User: The target is the Staphylococcus aureus HTH-type transcriptional regulator SarT: MNDLKSKSNIKLMKRVLTTYELRKYLKKYFCLTLDNYLVLAYLDVFKNDEGKYFMRDIISYIGIDQSRIVKSVKELSKKGYLNKCRDPHDSRNVIIVVSVKQHNYIKNLLSEININET

The starting nanobody, numbered sequentially, is: DVQLVESGGGLVQAGGSLRLSCAASGFDIEDYPVYWGRQAPGKGREWVSGIIGPAGETAYASSVKGRFTISRDNAKNTLYLQMNNLKPEDTALYYCARVRLSRGGIRYWGQGTQVTVSS

Advisor: Nothing here is measured; all structures and binding effects are model predictions.

User: Binder Pro33 touches target Phe30 and Tyr105, Val99 touches Phe30, and Leu101 touches Tyr25 and Ile113. Is p.Pro33Ile/p.Val99Phe/p.Leu101Tyr a gain-of-affinity variant?

Advisor: No, predicted affinity is about unchanged, so the starting design remains the current lead. Phe99 adds target Tyr25 and Tyr29, and Tyr101 reaches Glu21, Leu22 and Ile115, but binder Ile52 loses target Phe30. More contact need not mean a better fit.

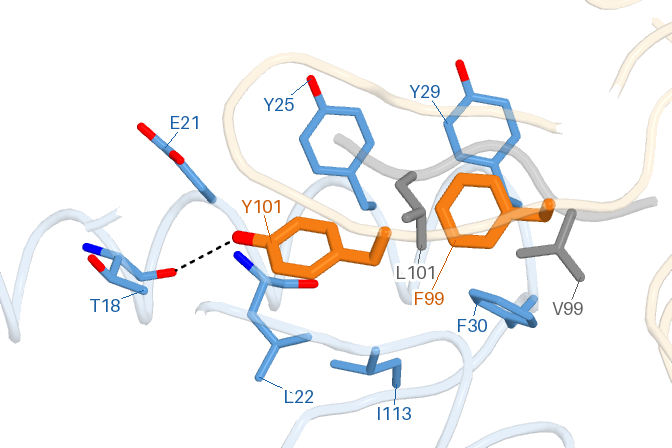
Mutations p.Leu101Tyr/p.Val99Phe near target Tyr25, Tyr29 and Phe30, with old side chains gray, new ones orange and target residues blue. These views use one predicted model apiece and draw its polar contacts as dashes; only those that persist from model to model count as bonds in the text.

User: In CDR1, Asp31's backbone hydrogen-bonds to target Asn108. What does p.Asp31Ser do to the strength of the complex?

Advisor: Nothing notable is predicted. Serine keeps that bond, which presumably needs no particular side chain.

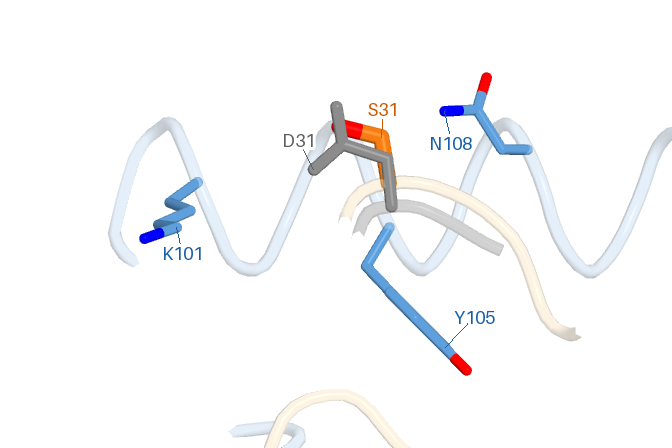
Mutation p.Asp31Ser near target Lys101, Tyr105 and Asn108.

User: Binder Gly53 grazes target Lys79, Tyr81 and Tyr105, Arg100's backbone bonds to Tyr25, and Arg103 brushes Ile115. Does p.Gly53Val/p.Arg100Gln/p.Arg103Tyr reduce affinity?

Advisor: Yes, predicted affinity falls sharply, and no reliable binding mode emerges. Branched valine may crowd CDR2, though losing the arginines could also matter.

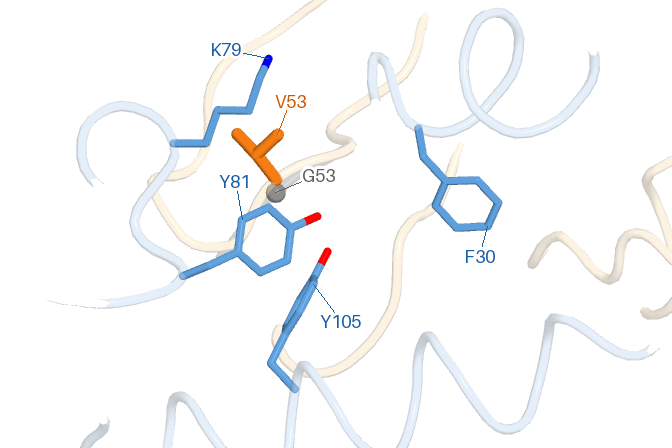
Mutation p.Gly53Val near target Lys79, Tyr81 and Tyr105.

User: Ile52 in CDR2 rests against target Phe30 and Cys31. Would p.Ile52Phe bind better or worse than the current lead?

Advisor: Neither; modelled binding is similar. The ring adds target Tyr29 while a backbone bond to target Tyr81 disappears, possibly an even trade.

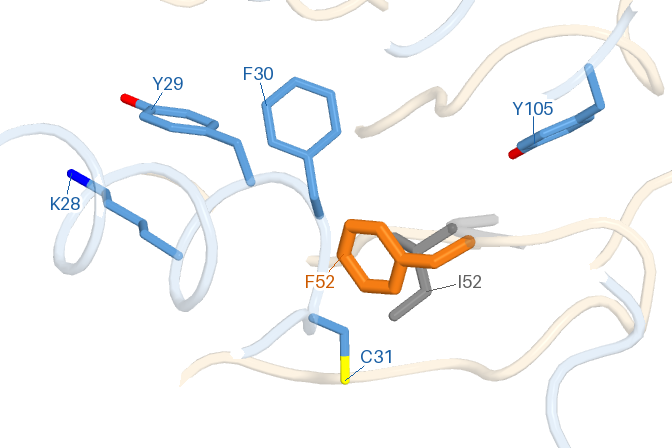
Mutation p.Ile52Phe near target Tyr29, Phe30 and Cys31.

User: Ala55 in CDR2 shares a backbone hydrogen bond with target Lys79. Is p.Ala55Asp a gain-of-affinity mutation?

Advisor: Yes, predicted affinity improves slightly, making this the current lead. Asp55 loses that bond and only skims target Lys79 and Gly80, so contacts don't explain the gain. Attraction to the lysine's positive charge might contribute.

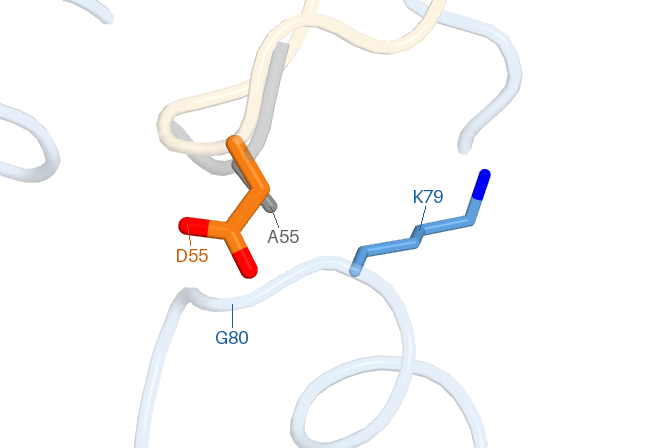
Mutation p.Ala55Asp near target Lys79 and Gly80.

User: Binder Gly53 now hydrogen-bonds to target Tyr105 and Ser102 to Glu117, while Ile106 has no lasting contact. What does p.Gly53Asn/p.Ser102Thr/p.Ile106Val do to the complex's strength?

Advisor: Nothing notable in the model, so the current lead stays. Asn53 meets target Lys79 and Tyr81, and Val106 meets Tyr29, but Thr102 loses the Glu117 bond. These changes may cancel.

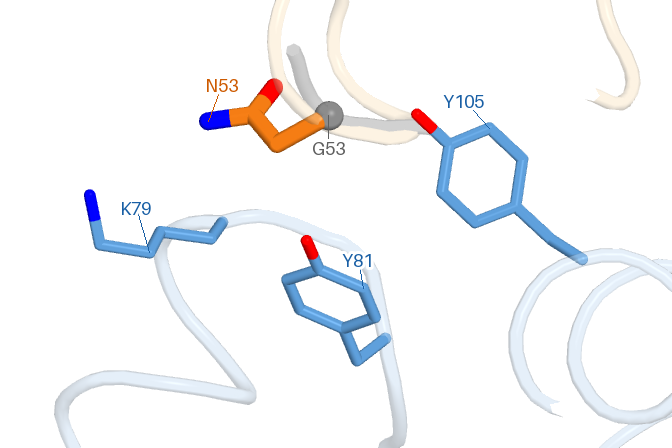
Mutation p.Gly53Asn near target Lys79, Tyr81 and Tyr105.

User: Binder Asp31 salt-bridges target Lys101; Pro33 touches target Phe30, Tyr105 and Leu109; and Leu101 touches target Tyr25, Tyr29 and Phe30. Does p.Asp31Asn/p.Pro33Ala/p.Leu101Ile reduce affinity?

Advisor: No, computed affinity holds about steady. Neutral Asn31 loses the bridge, Ala33 keeps only target Phe30, and Ile101 lies against target Tyr25 and Ile113. New packing by binder Asp55 and Val99 may compensate.

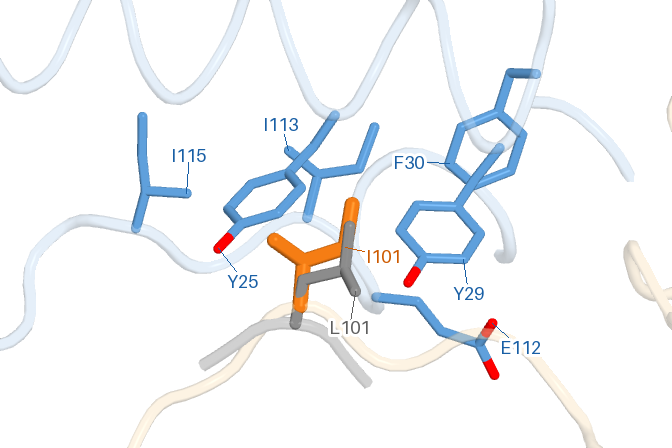
Mutation p.Leu101Ile near target Tyr25, Phe30 and Ile113.

User: Binder Ile52 contacts target Phe30, Cys31 and Tyr81; Pro54 sits against target Gly80, Tyr81 and Tyr105; and Ser102 bonds to target Glu117. Would p.Ile52Lys/p.Pro54Tyr/p.Ser102Tyr bind better or worse than the current lead?

Advisor: Far worse, by prediction. The nanobody cannot be placed with confidence. A charge in a hydrophobic patch or the loss of rigid proline could be responsible, but neither is isolated.

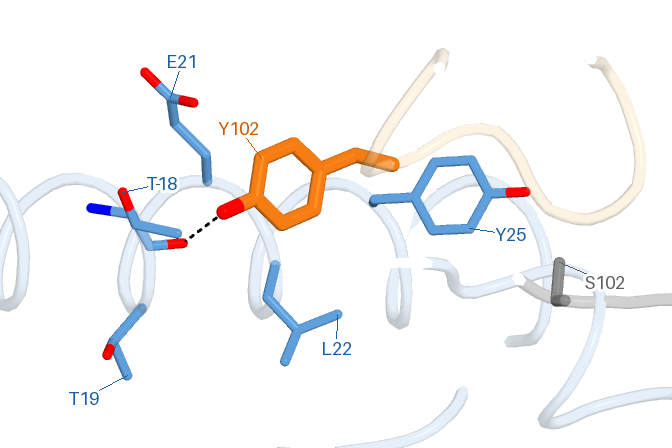
Mutation p.Ser102Tyr near target Glu21, Leu22 and Tyr25, with the old binder overlaid on the new pose.

User: Binder Gly53 and Pro54 both contact target Tyr105, and Arg98 salt-bridges target Glu112. Is p.Gly53Gln/p.Pro54Ile/p.Arg98Tyr a gain-of-affinity variant?

Advisor: No, expected affinity drops greatly, leaving no trustworthy pose. Reshaping CDR2 while removing a CDR3 charge pair may disturb two anchors at once.

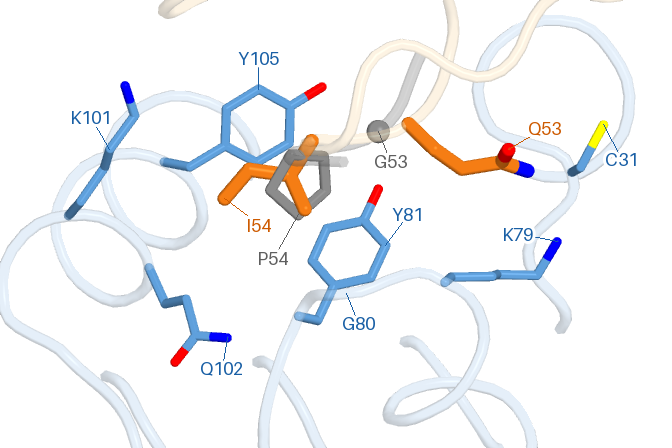
Mutations p.Pro54Ile/p.Gly53Gln near target Lys79, Tyr81 and Tyr105.

User: Binder Pro33 lies against target Phe30, Tyr105 and Leu109, Gly53 bonds to Tyr105, and Glu57 pairs with Lys79. What does p.Pro33Leu/p.Gly53Phe/p.Glu57Leu do to the complex's strength?

Advisor: It weakens it severely in the model, which finds no convincing arrangement. The larger side chains may not fit, and Leu57 cannot form a salt bridge.

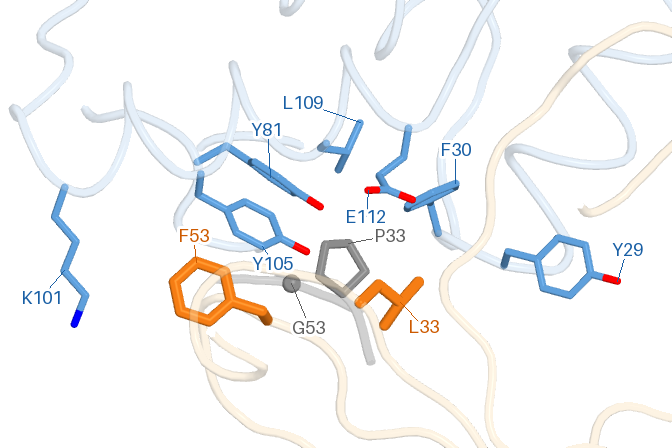
Mutations p.Pro33Leu/p.Gly53Phe near target Phe30, Tyr81 and Tyr105.

User: In CDR3, Val99 grazes target Glu112, Leu101 touches target Tyr25, Tyr29 and Phe30, and Ser102 bonds to target Glu117. Does p.Val99Ile/p.Leu101Ile/p.Ser102Thr reduce affinity?

Advisor: No, it raises predicted affinity and becomes the current lead. Ile99 reaches target Tyr29, Ile101 pairs its backbone with target Asn114 as well as Glu112, and Thr102 makes only faint contact. The latter two mutations appeared in neutral variants, which hints at Ile99's added hydrophobic reach without isolating it.

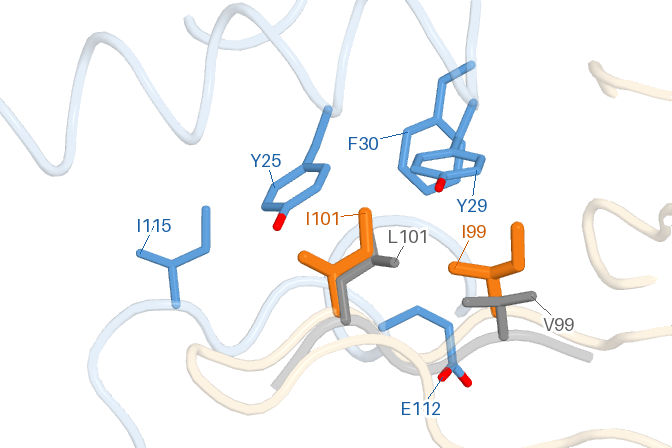
Mutations p.Leu101Ile/p.Val99Ile near target Tyr25, Tyr29 and Phe30.

User: Binder Arg98 salt-bridges target Glu112. Would p.Arg98Lys bind better or worse than the current lead?

Advisor: Neither; predicted binding is similar, so arginine stays. Lysine keeps the bridge, suggesting that either positive side chain serves.

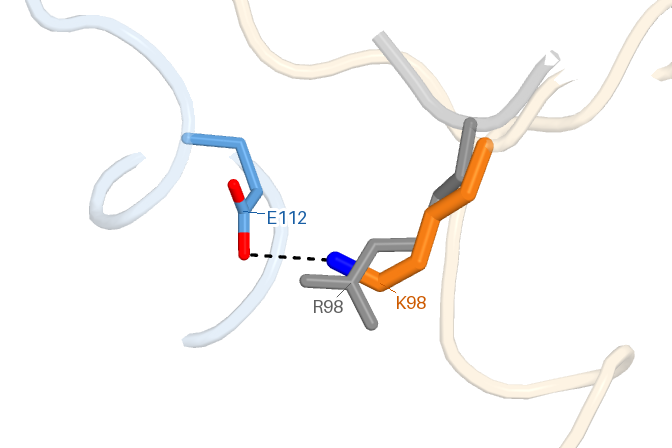
Mutation p.Arg98Lys near target Glu112.

User: Binder Gly53 bonds to target Tyr105, Asp55 skims Lys79 and Gly80, and Ile106 now touches Tyr29. Is p.Gly53Asn/p.Asp55Ala/p.Ile106Val a gain-of-affinity variant?

Advisor: Yes, predicted affinity improves greatly, and this becomes the current lead. Asn53 keeps the backbone bond and adds packing against target Lys79 and Tyr81. Restored Ala55 nestles against Lys79 and bonds to its backbone, while Val106 retains target Tyr29. The same mutations at 53 and 106 were in a neutral variant earlier, so any benefit may depend on Ala55 or the revised CDR3.

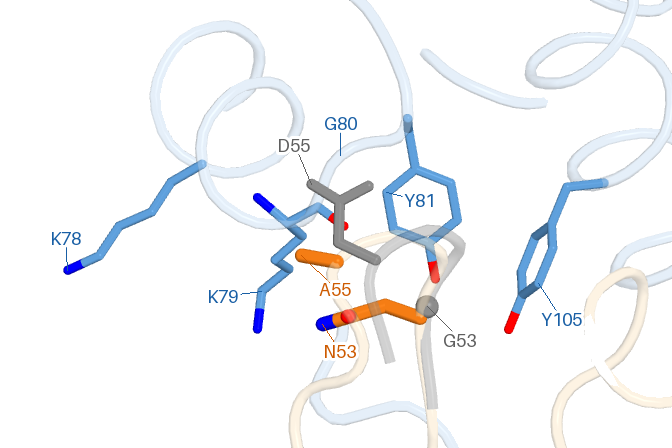
Mutations p.Gly53Asn/p.Asp55Ala near target Lys79, Tyr81 and Tyr105.

User: Binder Ala55 and Glu57 hold target Lys79, and Ile99 touches target Tyr29. What does p.Ala55Gln/p.Glu57Gln/p.Ile99His do to the complex's strength?

Advisor: It is predicted to weaken it greatly. Gln55 keeps the backbone bond, but Gln57 trades a salt bridge for a hydrogen bond, and His99 leaves Tyr29 for target Glu112. Binder Tyr35 also loses Tyr29, and Arg98 loses its bridge. Lost charge pairing and packing probably both contribute.

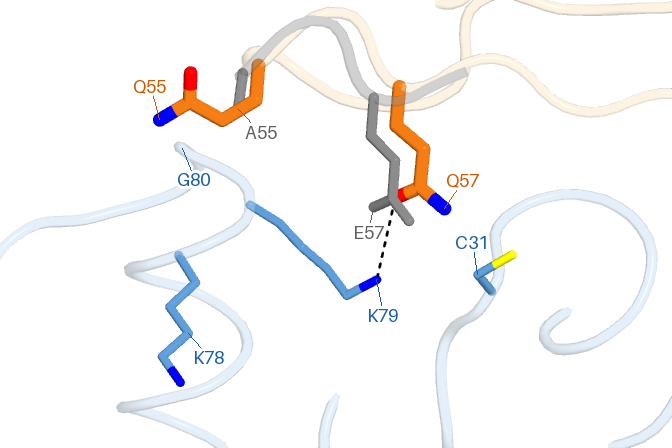
Mutations p.Ala55Gln/p.Glu57Gln near target Lys79 and Gly80.

User: Which design is best overall?

Advisor: The p.Gly53Asn/p.Val99Ile/p.Leu101Ile/p.Ser102Thr/p.Ile106Val variant has a confidently modelled interface and is predicted to bind far better than the start: DVQLVESGGGLVQAGGSLRLSCAASGFDIEDYPVYWGRQAPGKGREWVSGIINPAGETAYASSVKGRFTISRDNAKNTLYLQMNNLKPEDTALYYCARIRITRGGVRYWGQGTQVTVSS

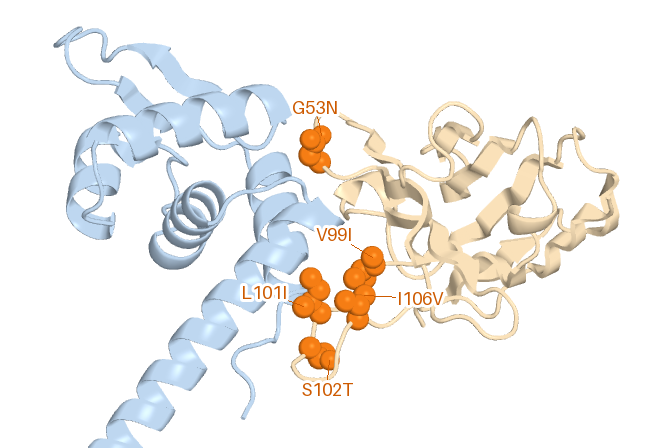
The final complex, with SarT pale blue, the nanobody pale orange and side chains differing from the start as orange spheres.

User: What does SarT want from a binder?

Advisor: The predictions favor covering target Tyr25, Tyr29 and Phe30 with moderately sized hydrophobic residues: binder Pro33, Ile52, Ile99, Ile101 and Val106, supported by Tyr35 and Trp47. They also favor compact Asn53, Pro54 and Ala55 against the target patch of Lys79, Gly80, Tyr81 and Tyr105. Around these, acidic binder residues 30 and 31 pair with target Lys101, Glu57 with target Lys79, and a positive residue 98 with target Glu112.

Variants with aromatics at binder positions 52, or 99 and 101, bring no predicted gain. The combinations to avoid put bulk at 53 or 54, place charge at 52, or remove it from 57 or 98, although none of those changes was examined alone.